# Editing a nanobody against a PqqD family protein

Our target is a PqqD family protein from Sphingomonas.

Here is its sequence: MSADNPTFVRARDLLEAELGDELVALDARDGLCFGFNDVATAIWRQLATPTALSDLVDHLVADYDVTPTQCREDVSAALEIMAEHRLIRTI

And here is our starting nanobody, numbered sequentially rather than by an antibody scheme: QVQLQESGGGLVQAGGSLRLSCAASGTTYSINIVGWYRQAPGKERELVAGITSNGSTLYADSVKSRFTISRDNAKNTVYLQMNSLKPEDTAVYYCAAWRGSGVSPGYWGQGTQVTVSS

A model of the two together, with the target as the first chain:
């Protein structure tokens, strides 16, 4: 839809800790904790500001040895899980 | 599902040592990150130490050089060696674990009390 290139932003404030290229995070309000692998961490960092899907894919393709199609699939899968846990919202 | 069981807490005098264990059971094959949090009364839960499956570690500034996190994959167990303990280390210590794919919600243990007396 217009959601072919949706814009996402963080929807939770987390207490974060970096472990190598990965991240662990705690929402102190409800006690939920989350782990982010290296790709998810990179996505999460970009989403400190509203960021379109295409821009996320462009950033990650530049940093990883993957095709743009595979990158978009991986980014979209990570975003679905983040949305499921209310870590992000669309604008 | 993953179950985490902490052990090794207790009462210790300042300057002493304790070793906490976090044993994981259940569907543990994809656990990638294990961490120790602590929560003192009236305070927020804070990350103390973490370890990834490839051995990367993190320590809170307040425990650096005194605490060591380590992992025994054969036993599905992560340890927190706590040396030079201080009364300010008194808290309930919680183990947490995360799977390595994408974004994963964490699993918590029940917590183990550590009390450091002066």
């Amino acid at each position: 839809m217009s959601a072919d290139n949706p814009t996402f932003v963080r929807a939770r404030d987390l207490l974060e800790a970096e472990l190598g290229d990965e991240l662990v995070a705690l929402d102190a309000r409800d006690g939920l904790c989350f782990g982010f692998n290296d790709v998810a961490t990179a996505i999460w960092r970009q989403l400190a500001t509203p960021t379109a899907l295409s821009d996320l894919v462009d950033h990650l393709v530049a940093d990883y040895d993957v095709t743009p199609t595979q990158c978009r699939e991986d980014v979209s899968a990570a975003l679905e899980i983040m949305a499921e846990h209310r870590l992000i919202r669309t604008i | 599902q993953v179950q985490l069981q902490e052990s090794g807490g207790g009462l210790v005098q300042a300057g002493g040592s304790l070793r906490l264990s976090c044993a994981a059971s259940g569907t543990t094959y994809s656990i990638n990150i294990v961490g120790w949090y602590r929560q003192a009364p009236g305070k927020e839960r804070e990350l103390v130490a973490g370890i990834t499956s490839n051995g990367s570690t993190l320590y809170a500034d307040s425990v650096k050089s005194r605490f060591t996190i380590s992992r025994d994959n054969a036993k599905n167990t992560v340890y927190l060696q706590m040396n030079s303990l201080k009364p300010e280390d008194t808290a309930v210590y919680y183990c947490a674990a995360w799977r390595g794919s994408g974004v994963s919600p964490g699993y918590w243990g029940q917590g183990t009390q550590v009390t450091v007396s002066s």

Every structure I describe, and every gain, loss or tie, is computed rather than measured.

## 1. N32K

So here's the deal with the N32K variant: it is predicted to bind the target worse. The binder's Asn32, in CDR1, hydrogen-bonds to target Glu22. You might expect lysine to pair with that acid, but it rests against target Leu19 instead, and the nanobody sits differently. The starting design remains the current lead.

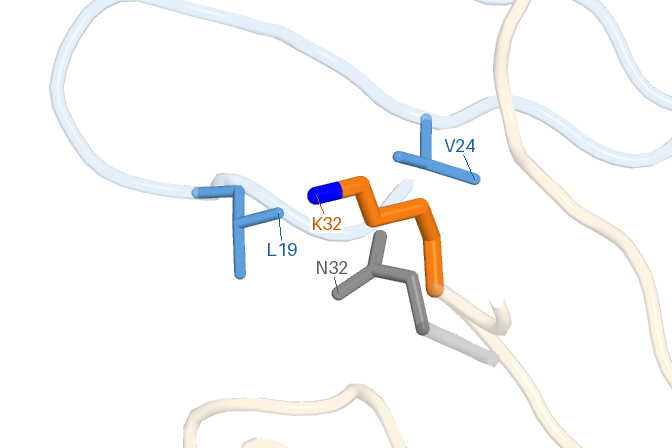
N32K near target Leu19 and Val24, with the old binder laid onto the new pose, the old side chain gray, the new one orange and target residues blue. Each close-up shows one of several predicted models, with close polar atoms joined by dashes; the text goes by what most predictions agree on, which may be fewer bonds.

## 2. V103A/G106A

The sequence containing V103A/G106A is modelled to bind more loosely. In the current lead's CDR3, Val103 lies against target Phe36 and Met82, while Gly106 shares a backbone hydrogen bond with target Cys33. The variant cannot be placed reliably on the target. Lost hydrophobic contact is a plausible cause, but this pair doesn't tell us which edit is responsible.

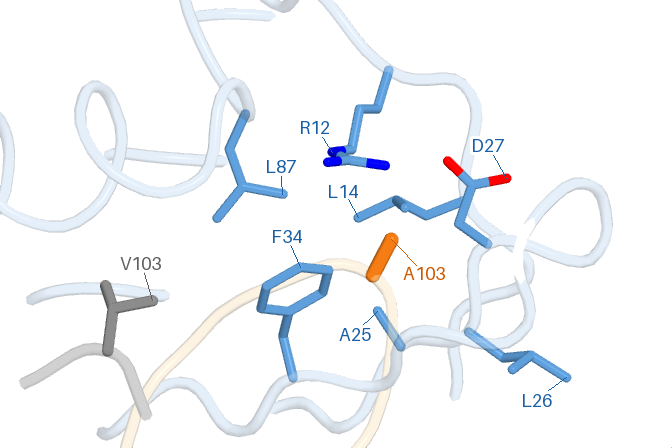
V103A laid onto the earlier design's pose, with target residues including Leu26, Phe34 and Leu87.

## 3. G50Y/L58R

If we edit the binder by G50Y/L58R, it is expected to bind far less strongly. In CDR2, Gly50 only grazes target Leu19, and Leu58 covers target Ala17 and Leu19. With both enlarged, no dependable binding arrangement emerges. Crowding may be the problem, and we keep neither edit.

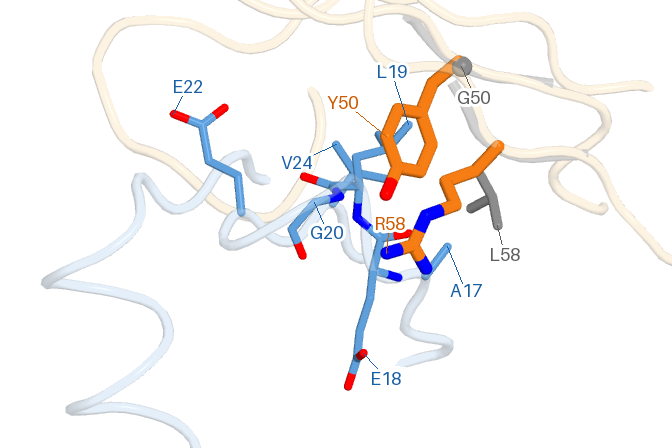
G50Y/L58R laid onto the earlier design's pose, near target Ala17, Leu19, Glu22 and Val24.

## 4. G106W

In silico, G106W should sharply lower affinity. Remember that the binder's Gly106 bonds backbone to backbone with Cys33, on a target strand. That brings the chains close together, probably too close to admit a tryptophan, although the variant's position is too uncertain to show us.

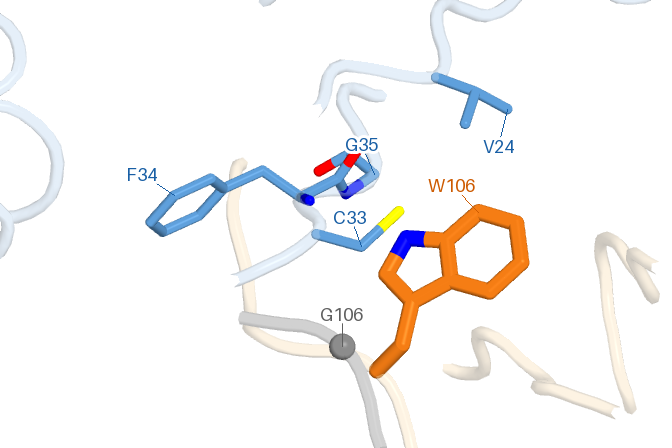
G106W with target Val24, Cys33, Phe34 and Gly35.

## 5. L58K

Here's the deal with L58K: the prediction is better binding. The binder's Leu58 touches target Ala17 and Leu19, whereas Lys58 keeps only Leu19. Lysine may lay its carbon chain on that leucine and leave its charge in water, but the contacts alone don't explain the gain. This variant becomes the current lead.

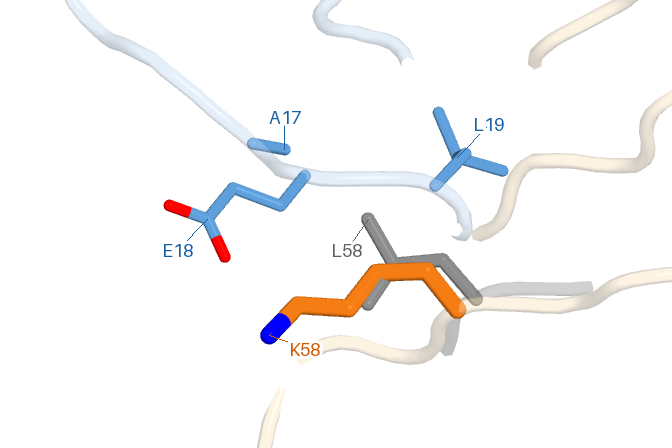
L58K with target Ala17, Glu18 and Leu19.

## 6. S104I

The sequence containing S104I is predicted to bind much more loosely. Ser104, in CDR3, makes a backbone hydrogen bond with target Gly35, and with isoleucine there we get no trustworthy complex. A branched, greasy side chain may disturb the loop shape that this pairing needs. Serine stays.

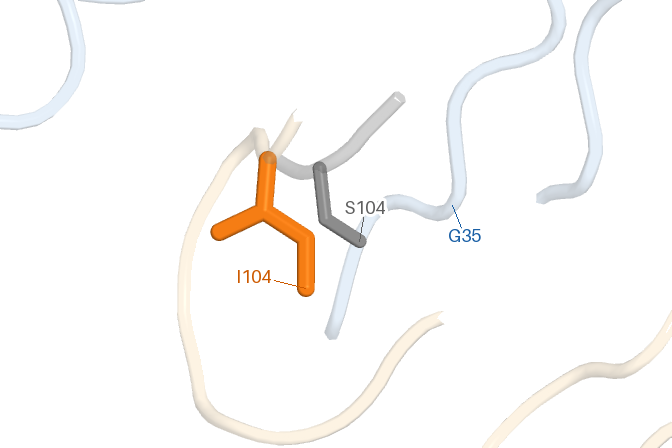
S104I with target Gly35.

## 7. G100R/S101N

Edit the binder by G100R/S101N, and we expect it to bind less strongly. Gly100 and Ser101, in CDR3, only brush target Asn37. Afterward, Arg100 finds no lasting partner and Asn101 still just brushes Asn37. The binder's Pro105 actually gains contact with target Phe34, so the contacts offer no clear cause. We leave both edits behind.

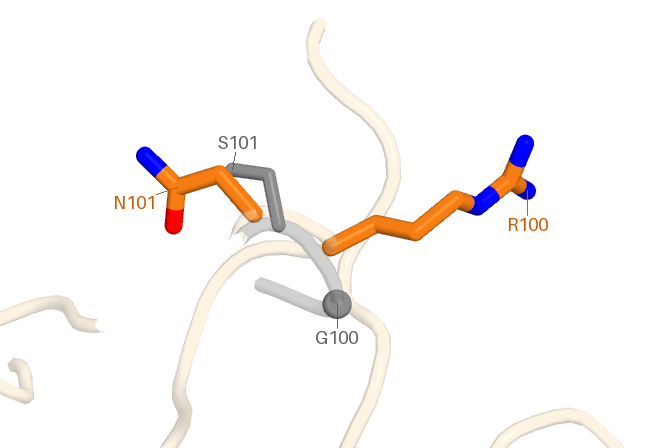
G100R/S101N, with no target residue close enough to be drawn.

## 8. G102V

In silico, G102V should raise affinity. The binder's Gly102 offers just a backbone hydrogen bond to target Asn37. Valine keeps that bond and reaches Ala78 and Ile81 on a target helix. This new hydrophobic contact seems to outweigh what goes missing elsewhere: binder Val103 leaves target Phe36, and binder Trp108 leaves target Leu26. The current lead now carries L58K/G102V.

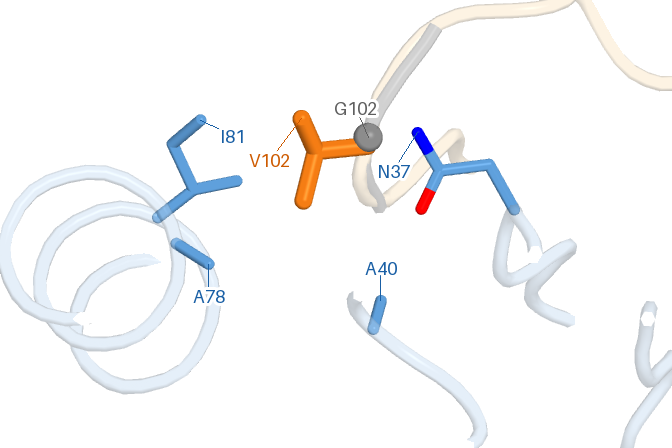
G102V with target Asn37, Ala40, Ala78 and Ile81.

## 9. S104G

With the S104G variant, the deal is this: predicted binding is far worse. Glycine retains serine's backbone bond to target Gly35, and the binder's Val102 and Val103 even add contacts with target Asn37 and Phe36, respectively. None of that explains the drop. Perhaps glycine leaves the loop too flexible, so we stay with serine.

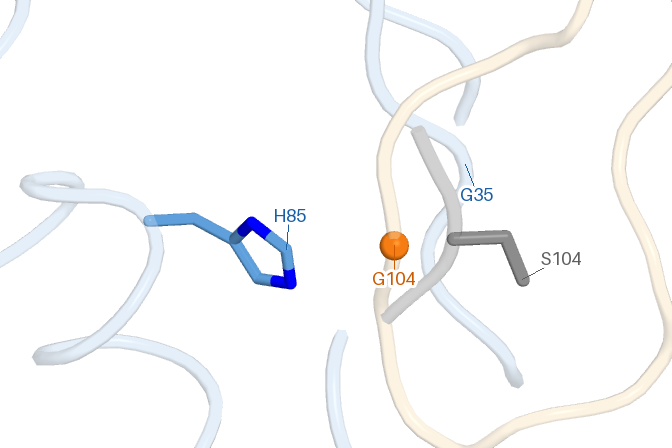
S104G with target Gly35 and His85.

## 10. V103A

The sequence containing V103A is computed to bind far more loosely. In the current lead, Val103 nestles among target Ile81, Met82, His85 and Leu87. Alanine touches only target Phe36, while binder Trp108 regains target Leu26. This time the edit stands alone, so we can infer that a methyl group is too small for this largely hydrophobic pocket.

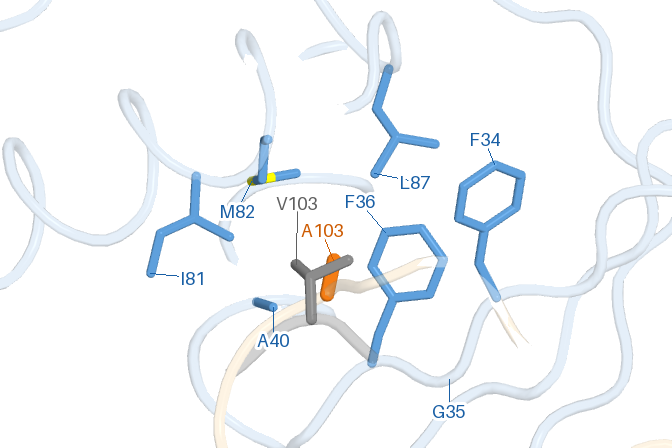
V103A with target residues including Phe36, Ile81, Met82 and Leu87.

## 11. S101Y

If we make the edit S101Y, the binder is predicted to hold on much less strongly. Ser101 skims target Asn37, and tyrosine, for all its size, merely skims target Gly35 and Asn37. Meanwhile, binder Val103 trades target Ile81 for Phe36. The ring may shift the loop without gaining a useful surface of its own.

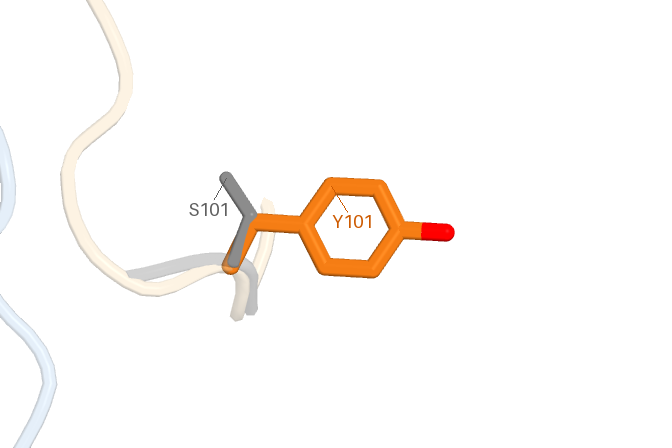
S101Y, with no target residue near enough to show.

## 12. S101A

In silico, S101A should greatly lower affinity. Alanine has the same faint contact with target Asn37 as serine, and binder Val103 picks up target Phe36, so the contacts leave this unexplained. Since both smaller and larger replacements fare badly, serine may help shape CDR3. The current lead is still L58K/G102V.

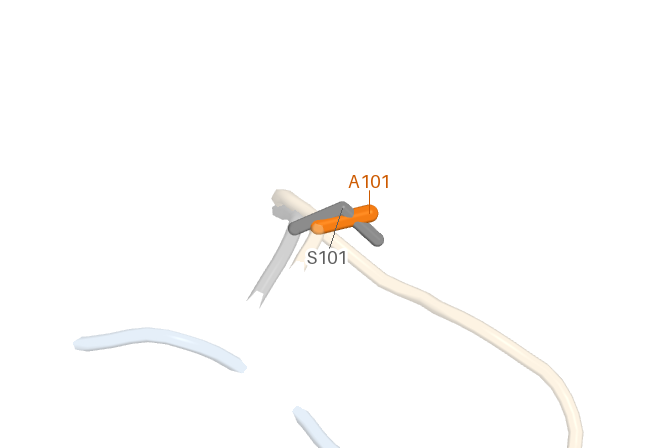
S101A, with no target residue within drawing range.

## 13. S56Y

So here's the deal with S56Y: modelled binding is much worse. In CDR2, Ser56 hardly reaches target Leu19, while tyrosine settles against target Leu19 and Gly20. But over in CDR3, Val103 loses target Ile81. Added contact at one edge may spoil the fit at another, and we don't carry this edit forward.

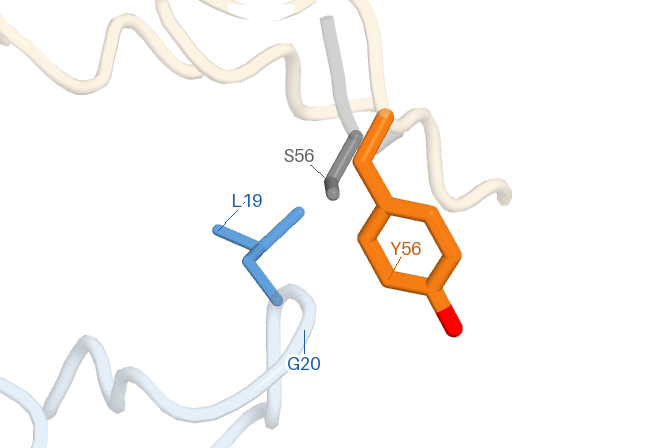
S56Y with target Leu19 and Gly20.

## 14. P105L/G106A

The sequence containing P105L/G106A is predicted to bind far more tightly. Where binder Pro105 meets only target His85, leucine spans target Leu32, Phe34 and His85. Ala106 preserves glycine's backbone bond to target Cys33.

The effects spread. Binder Tyr37 now touches target Cys33, binder Leu47 reaches target Val24, and binder Trp98 hydrogen-bonds to the Cys33 backbone, though binder Trp108 loses its bond to the backbone of target Gly31. Leucine's hydrophobic reach is an attractive explanation, but alanine could also steady the loop, so the credit belongs to the pair. Both join the current lead.

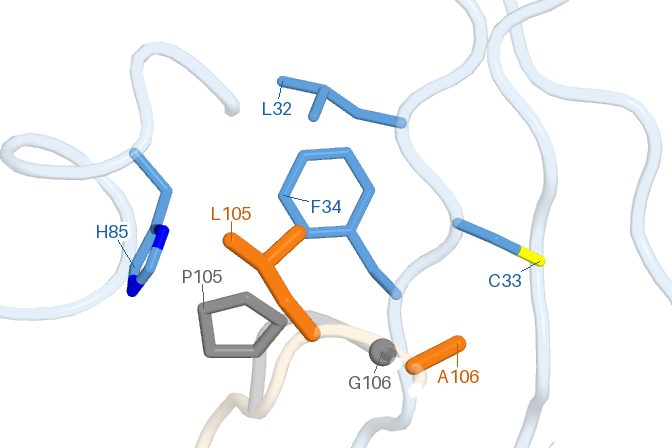
P105L/G106A with target Leu32, Cys33, Phe34 and His85.

## 15. G50Y/K58N

If this binder is edited by G50Y/K58N, it is expected to bind far less strongly. Unlike glycine, Tyr50 presses on target Ala17, Leu19 and Val24. Asn58 swaps lysine's contact with Leu19 for a hydrogen bond to the backbone of target Glu18, and binder Leu47 loses Val24. Both variants containing G50Y fare badly, which suggests crowding, but neither isolates that edit. We keep Gly50 and Lys58.

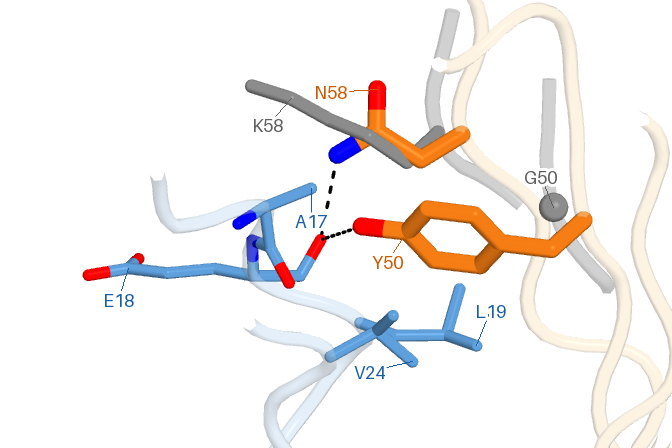
G50Y/K58N with target Ala17, Glu18, Leu19 and Val24.

## 16. W98V

In silico, W98V should lower affinity substantially. Trp98, in CDR3, spreads across target Val24, Cys33, Phe34 and Gly35 and bonds to the Cys33 backbone. Valine retains only Gly35. Although binder Ala106 gains contact with Cys33, the binder's Leu47, Val102 and Val103 lose their packing against target Val24, Asn37 and Met82, respectively. The broad indole ring seems to seat its neighbors too, so it stays.

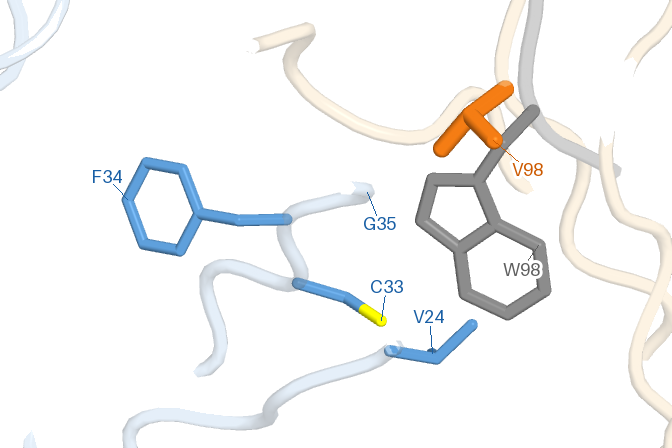
W98V with target Val24, Cys33, Phe34 and Gly35.

## 17. L105I

Here's the deal with L105I: it is predicted to bind about the same. Isoleucine keeps leucine's contacts with target Phe34 and His85 but lets go of Leu32. Possibly in compensation, binder Trp98 gains a hydrogen bond to the Phe34 backbone, and binder Ala106 leans on target Cys33. With no clear advantage, the current lead keeps leucine.

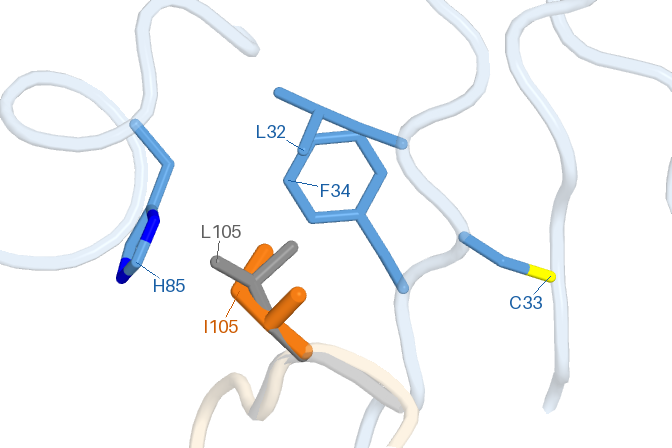
L105I with target Leu32, Cys33, Phe34 and His85.

## 18. V103D

The sequence containing V103D is modelled to bind much more loosely. The binder's Val103 is now surrounded by target Phe36, Ile81, Met82, His85 and Leu87. With aspartate, no convincing placement appears. Burying a charge means stripping away its water, and this mostly oily pocket probably cannot repay that cost. We keep valine.

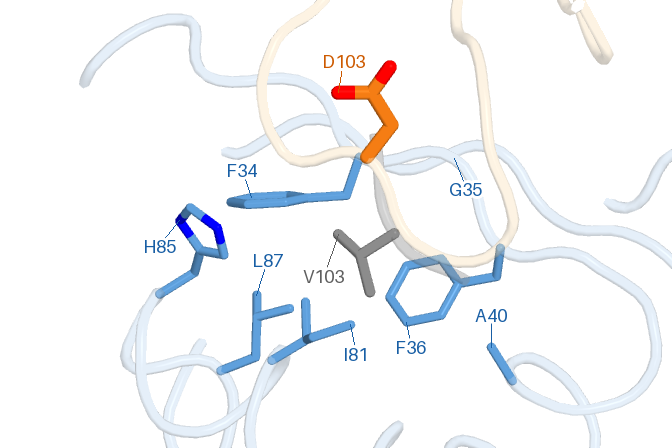
V103D with target residues including Phe36, Ile81, His85 and Leu87.

## What this target wants from a binder

Our best design carries L58K/G102V/P105L/G106A. Its interface is confidently modelled, and it is predicted to bind far better than the start.

Here is its sequence: QVQLQESGGGLVQAGGSLRLSCAASGTTYSINIVGWYRQAPGKERELVAGITSNGSTKYADSVKSRFTISRDNAKNTVYLQMNSLKPEDTAVYYCAAWRGSVVSLAYWGQGTQVTVSS

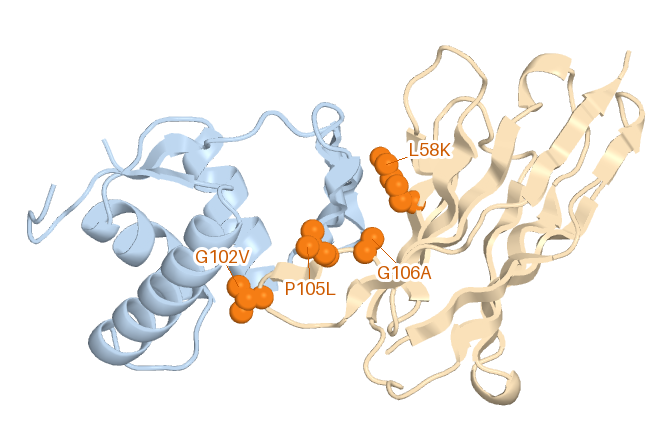
The whole final complex, with the target pale blue, the binder pale orange and the side chains that differ from the start as orange spheres.

So what do the predictions favor? First, a CDR3 that runs along the target's strand and into the following loop, with the backbones of binder positions 106, 104 and 102 bonded to target Cys33, Gly35 and Asn37.

Second, they favor well-fitted hydrophobic side chains around that pairing. Binder Trp98 covers the strands, Val102 reaches the helix, and Val103 fills the pocket between target Phe36 and that helix. Position 105 takes leucine or isoleucine against target Phe34 and His85, with a small residue beside it at 106. Outside CDR3, they prefer binder Asn32 facing target Glu22 and binder Lys58 against target Leu19.

Third, they favor keeping the binder's Ser101 and Ser104, even though those side chains seem to do little at the interface. They argue against shrinking Trp98, shrinking Val103 or making it acidic, and putting large aromatic rings at binder positions 56, 106 and possibly 50. Extra contact appears to help only when the rest of the interface can accommodate it.